Designing a helical minibinder against a DUF488 protein

A tyrosine on a loop sits in the middle of this site, offering a binder both an aromatic ring and a hydroxyl group. On one side lies a strand with an exposed leucine, and on the other a helix mixing glutamates with threonine, isoleucine and histidine. The target was a DUF488 domain-containing protein from Bacillales, possibly one domain of it, and the binder was a helical protein of 94 residues.

Target sequence: MELYTTGYEGELIDQWVEKLRDAGVTVLVDIRERAISRKKGFSKTALRNQLEANDISYLHYRDLGSPSEIRKKLMRDKDYISFFEQYNQHLNDQEEKLRELATILEHEKACLMCFEKNHRQCHRSAVVERLEKIYPGEVRVEHL

Starting binder: NAEEDLRDAERELKVIEQLPPSARLRRLKRLERKVERDLRRLYRELREFPQNARRQGISPEKIRKIIRQFIKLIMRYQKVLYRIRRDIREAEKQ

A model of the two together, with the target as the first chain:
């Protein structure tokens, strides 16, 4: 299974979508708890419309988003260790969603999306690690 | 079929939303379980579809188009299920 990840921090929508196309991504999986952004083109409806115009399907797995309370705490204290501990506890309840995502990955080149440029500072890295644990040796990951 | 099942669920949800709040919870939970089963079935069909289609000689281009239709339908199911779960939480506050 091939899995890509990306953030959109510091990027413009046209160049960001071109990056996905160049990588051969066929499904964008939005793992933001809320698919809303002040950045032009990155709110749900606008994003889906542009992706679909470029033959990229859009899926929103809001339950894989980082809960707002732990995200707000991270913004105050910058404690990534605590953040990932709490987010991984959240993921313990999401095994069915993770298996649904794996079903998509069996057939599509999917890309997980959140905001942060650095994947090590984003919950998308925890999703990747959990998929690798559930499907050992089956997931190949590239951070775009 | 899966699209008819979804429209049935949407109609049932509209009926439930017109009931007094005290009468909603049991029907909402029943509907949630039904939609969850339907969504699991949809993912199972998606998992099996490409291999079955290749054995029948269906073109790779047509297979990809049908997979995109599966993904759109999954998105619609997730939206309905999210709404049912919100309505359950609201009914539990009542």
């Amino acid at each position: 299974m091939e899995l890509y990840t990306t953030g959109y921090e510091g990027e413009l929508i046209d160049q960001w979508v071109e990056k996905l196309r160049d990588a051969g991504v066929t499904v964008l999986v939005d793992i933001r708890e809320r698919a809303i952004s002040r950045k032009k083109g990155f709110s749900k409806t606008a994003l889906r419309n542009q992706l679909e115009a470029n033959d990229i399907s859009y899926l929103h797995y809001r339950d894989l988003g980082s809960p707002s309370e732990i995200r707000k705490k991270l913004m105050r204290d910058k404690d990534y260790i605590s953040f990932f501990e709490q987010y991984n506890q959240h993921l313990n309840d999401q095994e069915e969603k993770l298996r649904e995502l794996a079903t998509i990955l069996e057939h599509e080149k999917a890309c997980l999306m959140c905001f942060e440029k650095n994947h090590r500072q984003c919950h998308r890295s925890a999703v990747v690690e959990r998929l690798e644990k559930i499907y050992p040796g089956e997931v190949r990951v590239e951070h775009l | 079929n899966a699209e008819e099942d979804l429209r049935d669920a949407e109609r049932e949800l509209k009926v439930i939303e017109q009931l007094p709040p005290s009468a909603r919870l049991r029907r909402l939970k029943r509907l949630e379980r039904k939609v969850e089963r339907d969504l699991r079935r949809l993912y199972r069909e998606l998992r099996e579809f490409p291999q079955n289609a290749r054995r029948q000689g269906i073109s790779p281009e047509k297979i990809r188009k049908i997979i995109r239709q599966f993904i759109k339908l999954i998105m619609r199911y997730q939206k309905v299920l999210y709404r049912i779960r919100r309505d359950i939480r609201e009914a539990e506050k009542q």

All structures and binding outcomes here were computed, and none was tested by experiment.

The binder's second helix lay along the target helix. Its Arg40 formed a salt bridge with Glu96, while its Tyr43 rested on Glu100, Thr103 and Ile104 and hydrogen bonded to the central tyrosine, Tyr61. Binder Leu46, Arg47 and Pro50 covered the stretch from Thr103 to His107. On the third helix, Ile71, Ile74 and Met75 gathered around target Leu59, Gln78 met Tyr61, and Tyr82 met Arg62.

A script chose the edits, all on the binder. Each variant was built on and compared with the baseline, meaning the best design so far, initially the starting binder.

Arg40→Tyr/Arg47→Asn/Gln78→Trp was predicted to diminish binding sharply. The variant could not be placed reliably on the target, so its contacts were unknown. The edits removed the arginines that paired with target Glu96 and Glu106 and put a bulky ring where glutamine had met Tyr61. Lost charge pairing or crowding could have been responsible.

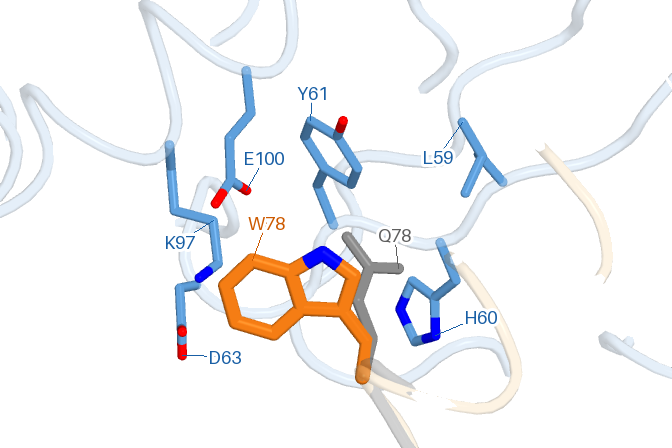
Gln78→Trp overlaid on the earlier pose near target Leu59, Tyr61 and Glu100, with the old side chain gray, the new one orange and target residues blue. Here and below, any dashes link polar atoms that lie close in one sampled model; some don't hold up in repeat predictions, and the text doesn't count them.

Leu46→Asn/Ile67→Glu/Gln78→Pro also brought a large drop in predicted binding, with no dependable pose. Leu46 had lain against target Thr103 and His107, and Ile67 against Glu108, where a new glutamate could face repulsion. Proline at 78 risked distorting the third helix because it lacks a backbone hydrogen bond donor.

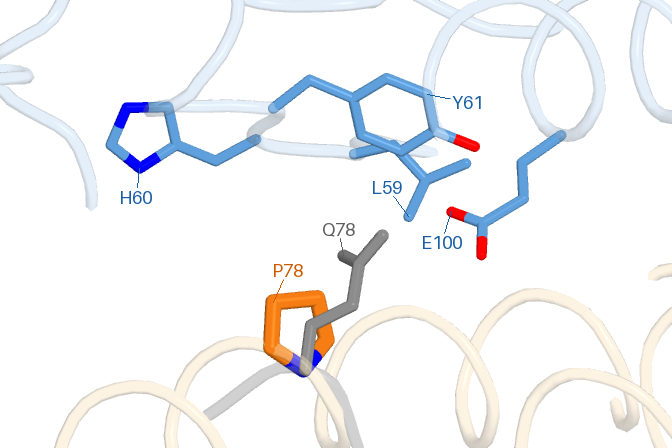
Gln78→Pro overlaid on the earlier pose near target Leu59, His60 and Tyr61.

With Pro50→Asn/Ile71→Lys/Met75→Ile, predicted binding fell steeply. No convincing complex emerged. Pro50 had touched target His107, while Ile71 and Met75 both covered Leu59. Burying a charged lysine against that leucine was plausibly costly, although the edits could not be judged separately.

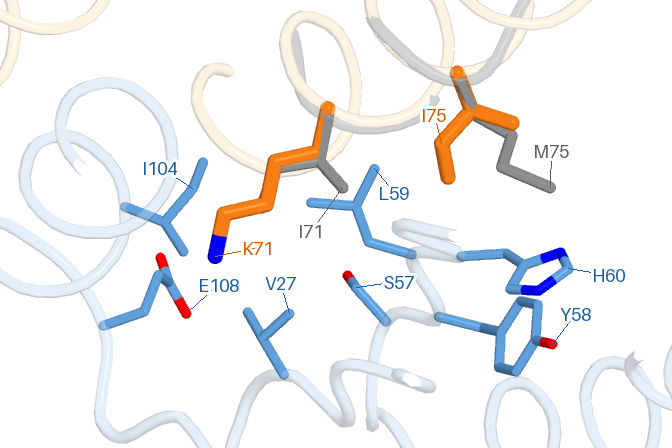
Ile71→Lys and Met75→Ile overlaid on the earlier pose near target Ser57, Leu59, His60 and Glu108.

Leu39→Ile/Ile71→Thr was predicted to diminish binding greatly, and left the binder's position uncertain. Leu39 had only grazed target Glu100, whereas Ile71 had sat on Ser57, Leu59 and Glu108. That made the smaller, more polar threonine the likelier culprit, though isoleucine at 39 might have disturbed the binder's own packing.

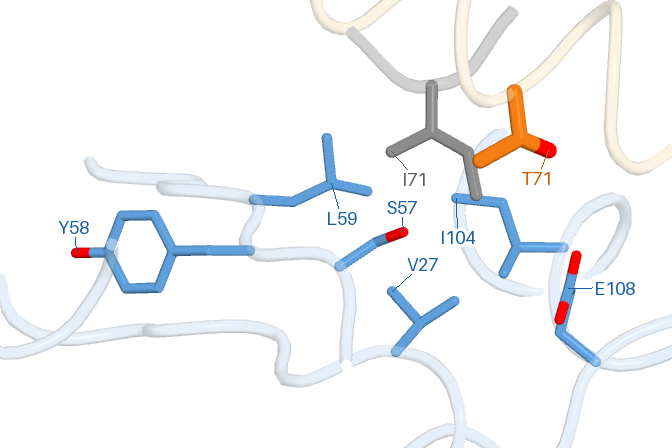
Ile71→Thr near target Val27, Ser57, Leu59 and Ile104.

For Arg40→Leu/Pro50→Gly, the prediction was much weaker binding. Again there was no trustworthy pose. Leucine could not replace the salt bridge to target Glu96, and glycine offered no side chain to His107, so the second helix may have loosened at both ends of its contact strip.

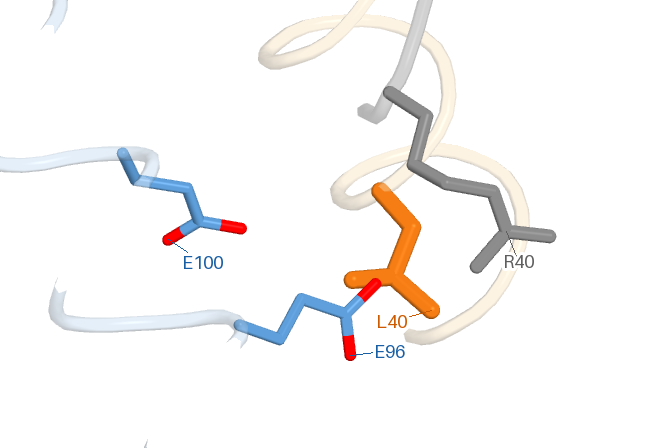
Arg40→Leu near target Glu96 and Glu100.

Arg47→Asn alone was predicted to diminish binding severely, leaving no reliable placement. The arginine had hydrogen bonded to target Thr103 and paired with Glu106. Asparagine is shorter and neutral, and probably could not do the same work. This edit was sufficient to cause a large loss, so it may also have accounted for the earlier variant containing it.

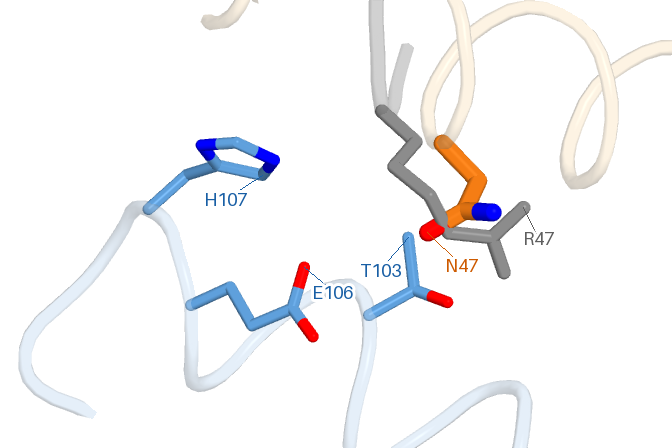
Arg47→Asn near target Thr103, Glu106 and His107.

Val15→Glu/Lys79→Ser was predicted to boost binding. Neither position, on the first and third helices respectively, touched the target consistently before or after, and binder Arg68 lost its packing against Asp55. The contacts did not explain the gain. Both edits were carried forward into the new baseline.

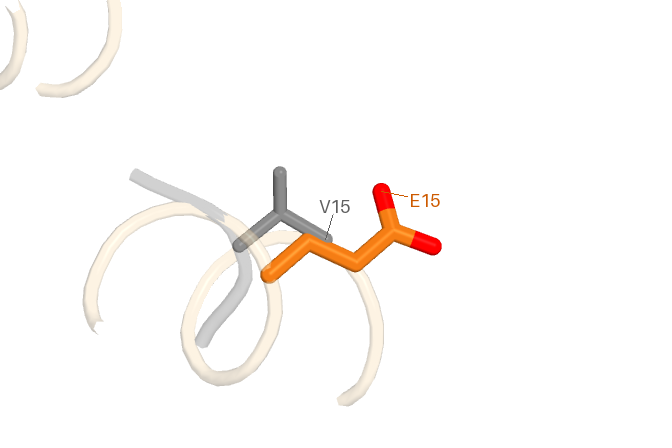
Val15→Glu, with no target residue close enough to be drawn.

Arg47→His/Tyr82→Leu cut predicted binding heavily, and no pose could be trusted. Histidine, like asparagine, lacks arginine's reach and dependable positive charge, which had served target Thr103 and Glu106. The loss fitted a preference for arginine at 47, but removing the Tyr82 ring from target Arg62 could also have contributed.

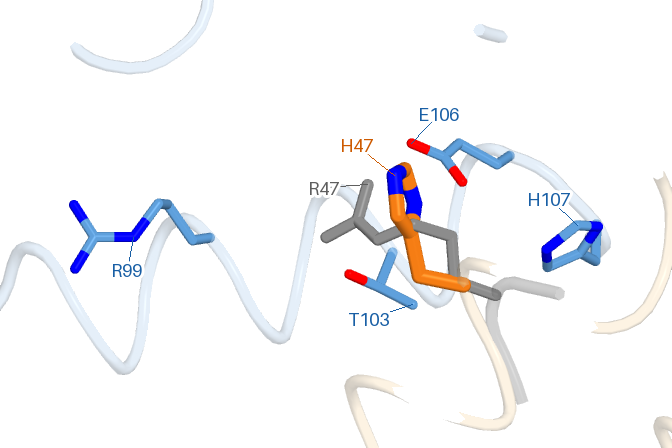
Arg47→His near target Arg99, Thr103, Glu106 and His107.

Tyr43→Phe/Met75→Gly/Arg89→Glu was predicted to boost binding substantially. Phe43 kept the ring's packing on target Glu100, Thr103 and Ile104 but gave up the hydrogen bond to Tyr61, which now bonded to binder Gln78. Met75 had been resting on target Arg48 and Tyr58, whereas Gly75 merely brushed Leu59. Position 89 made no lasting contact in either form.

Elsewhere, binder Ile71 gained contact with Val27 and Ile104, while Ile67 left Glu108 and Arg47 lost its salt bridge to Glu106, suggesting that this bridge was dispensable. Removing the methionine may have let the third helix settle closer, but no edit could be credited individually. All three entered the baseline.

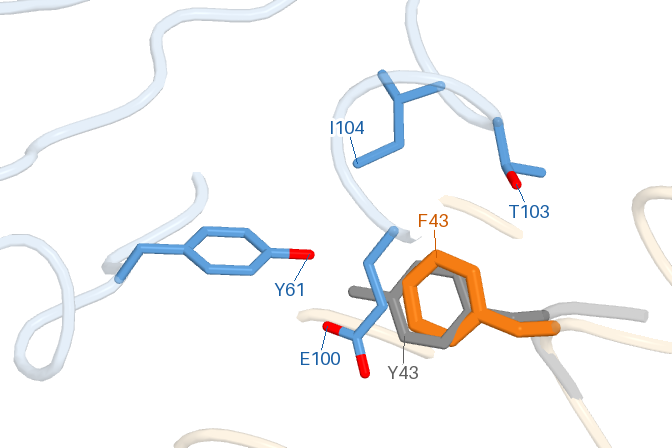
Tyr43→Phe near target Tyr61, Glu100, Thr103 and Ile104.

Arg40→Lys/Phe43→Ser/Tyr82→Phe left predicted binding essentially unchanged. Lys40 did not hold target Glu96, Ser43 replaced the ring's packing with a hydrogen bond to Glu100, and Phe82 lay on Lys44 instead of Arg62. The pose shifted, moving binder Leu46 from His107 to Ile104 and Arg47 from its packing on Thr103 toward Glu96 and Arg99. These new contacts may have offset the losses, so neither Arg40 nor Phe43 appeared indispensable. The baseline stayed as it was.

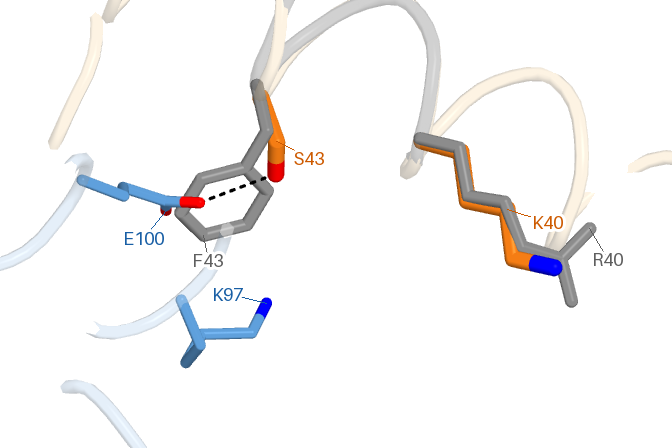
Phe43→Ser and Arg40→Lys near target Lys97 and Glu100, with the old binder overlaid on the new pose.

Phe43→Arg/Tyr82→Lys produced a large decline in predicted binding. Arg43 formed a salt bridge with target Glu100, but it came close to the like-charged Lys97 and no longer covered Thr103 or Ile104. Lys82 left Arg62 and hardly reached Lys44. The binder shifted, losing the bridge from its Arg40 to Glu96 and the packing of its Arg47 on Thr103. Since serine and phenylalanine had been tolerated at these positions, placing positive charges near the target's own was a plausible cause.

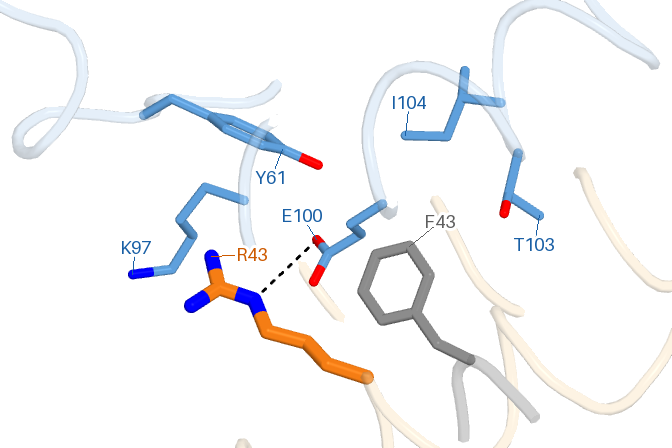
Phe43→Arg near target Tyr61, Lys97, Glu100, Thr103 and Ile104.

Pro50→Arg/Ile71→Asn was predicted to diminish binding drastically, with no credible arrangement on the target. Ile71 had occupied a nonpolar patch formed by target Val27, Leu59 and Ile104, where an asparagine amide would find few hydrogen bond partners. The replacement of Pro50 beside His107 remained another possible cause.

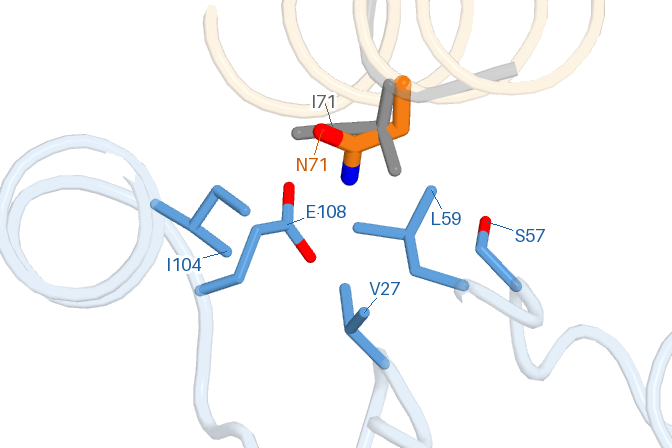
Ile71→Asn overlaid on the earlier pose near target Val27, Leu59 and Ile104.

Under Ile67→Phe/Ile71→Phe/Gln78→Glu, predicted binding weakened considerably. Phe67 stayed on target His107, and Phe71 kept the nonpolar patch while spreading onto Ser57 and Glu108. Glu78 gained a salt bridge with Lys97, but lost the hydrogen bond to Tyr61 and sat near the negative Glu100. Binder Leu46 also came off His107. Repulsion or crowding may have outweighed the added contacts.

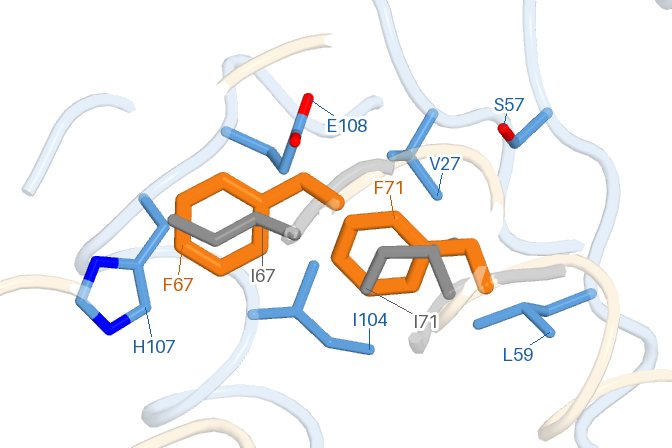
Ile71→Phe and Ile67→Phe near target Val27, Leu59, Ile104, His107 and Glu108.

Arg40→Pro was predicted to diminish binding. The arginine's packing and salt bridge with target Glu96 dwindled to a faint touch. Binder Leu46 left Thr103 and Ile67 left His107, while Arg68 traded a hydrogen bond to the Asp55 backbone for a salt bridge with that residue. Because the Lys40 variant had lost Glu96 without a net penalty, proline's strain on the helix may have mattered alongside the missing charge.

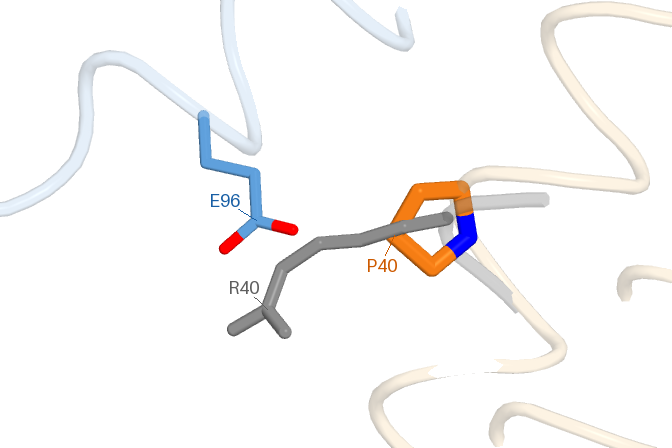
Arg40→Pro near target Glu96.

Arg40→Gln/Ile71→Tyr/Tyr82→Asp lowered predicted binding. Gln40 still rested on target Glu96 but without a salt bridge, and Asp82 scarcely reached Arg62. Tyr71 covered the nonpolar patch, extended to Ser57 and hydrogen bonded to Glu108. Binder Arg47 regained Glu106, yet Leu46 lost Thr103 and His107, and Gln78 lost its bond to Tyr61. As with phenylalanine, a ring at 71 may have displaced its neighbors, though the accompanying edits left that uncertain.

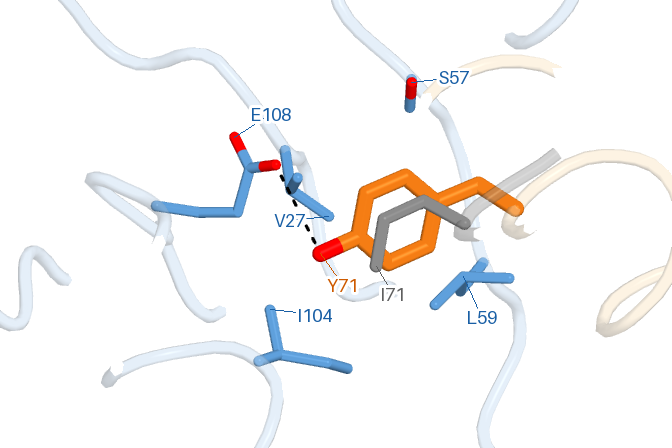
Ile71→Tyr near target Val27, Ser57, Leu59, Ile104 and Glu108.

Arg85→Phe was predicted to boost binding. On the third helix, the arginine had paired with target Asp63 but also sat near the positive Lys97. Phenylalanine instead lay against Arg34 and Arg62, whose long side chains and flat charged ends suit an aromatic ring. Binder Gln78 exchanged its hydrogen bond to Tyr61 for one to the His60 backbone and gained Leu59, and Tyr82 bonded to the Ala35 backbone. Leu46 slipped off His107 and Ile71 off Ile104. Ring packing and relief of repulsion probably outweighed these losses, and the edit was kept.

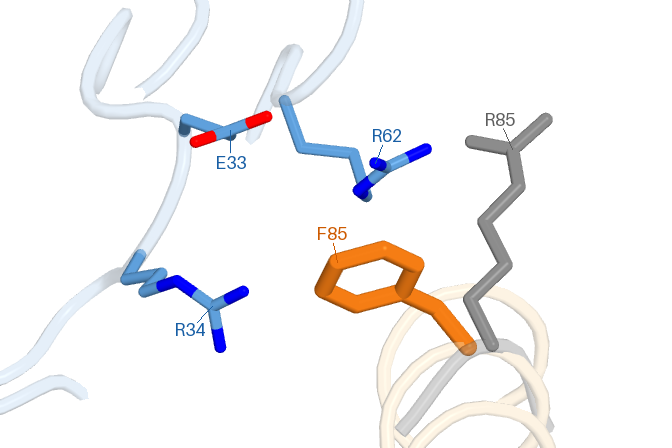
Arg85→Phe near target Glu33, Arg34 and Arg62, with the old binder overlaid on the new pose.

That variant was the best overall, carrying Val15→Glu/Tyr43→Phe/Met75→Gly/Lys79→Ser/Arg85→Phe/Arg89→Glu. It was predicted to bind much better than the starting design, with a confidently modelled interface in which its Glu89 now paired with target Arg34.

Final binder: NAEEDLRDAERELKEIEQLPPSARLRRLKRLERKVERDLRRLFRELREFPQNARRQGISPEKIRKIIRQFIKLIGRYQSVLYRIFRDIEEAEKQ

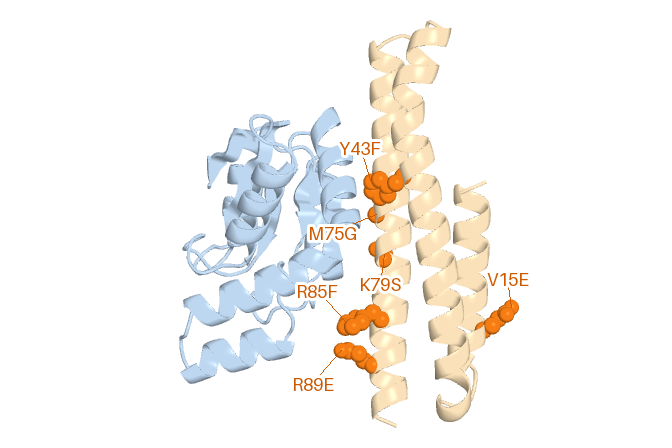
The whole final complex, with the target pale blue, the binder pale orange and side chains that differ from the start as orange spheres.

On the binder's second helix, the predictions favored a long, positive arginine at 47 to reach target Thr103, and arginine over proline at 40, opposite Glu96. Phenylalanine at 43 suited the surface of Glu100, Thr103 and Ile104, although a serine variant did about as well. Leu46 and Pro50 completed this strip against Thr103 and His107.

On the third helix, they favored medium-sized nonpolar side chains around target Val27 and Leu59, as supplied by Ile71 and Ile74, with room left at 75 and a neutral, hydrogen-bonding glutamine at 78 beside His60 and Tyr61. Aromatic rings at 82 and 85 suited the target's Arg34 and Arg62, with the acidic residue at 89 nearby. The predictions argued against shortening Arg47, adding prolines within the contact helices, putting polar or bulky residues at 71, and bringing positive charge to 43, 82 or 85. Of these preferences, only those at 40, 47 and 85 rested on single edits, and the rest were inferred from contacts and combined changes.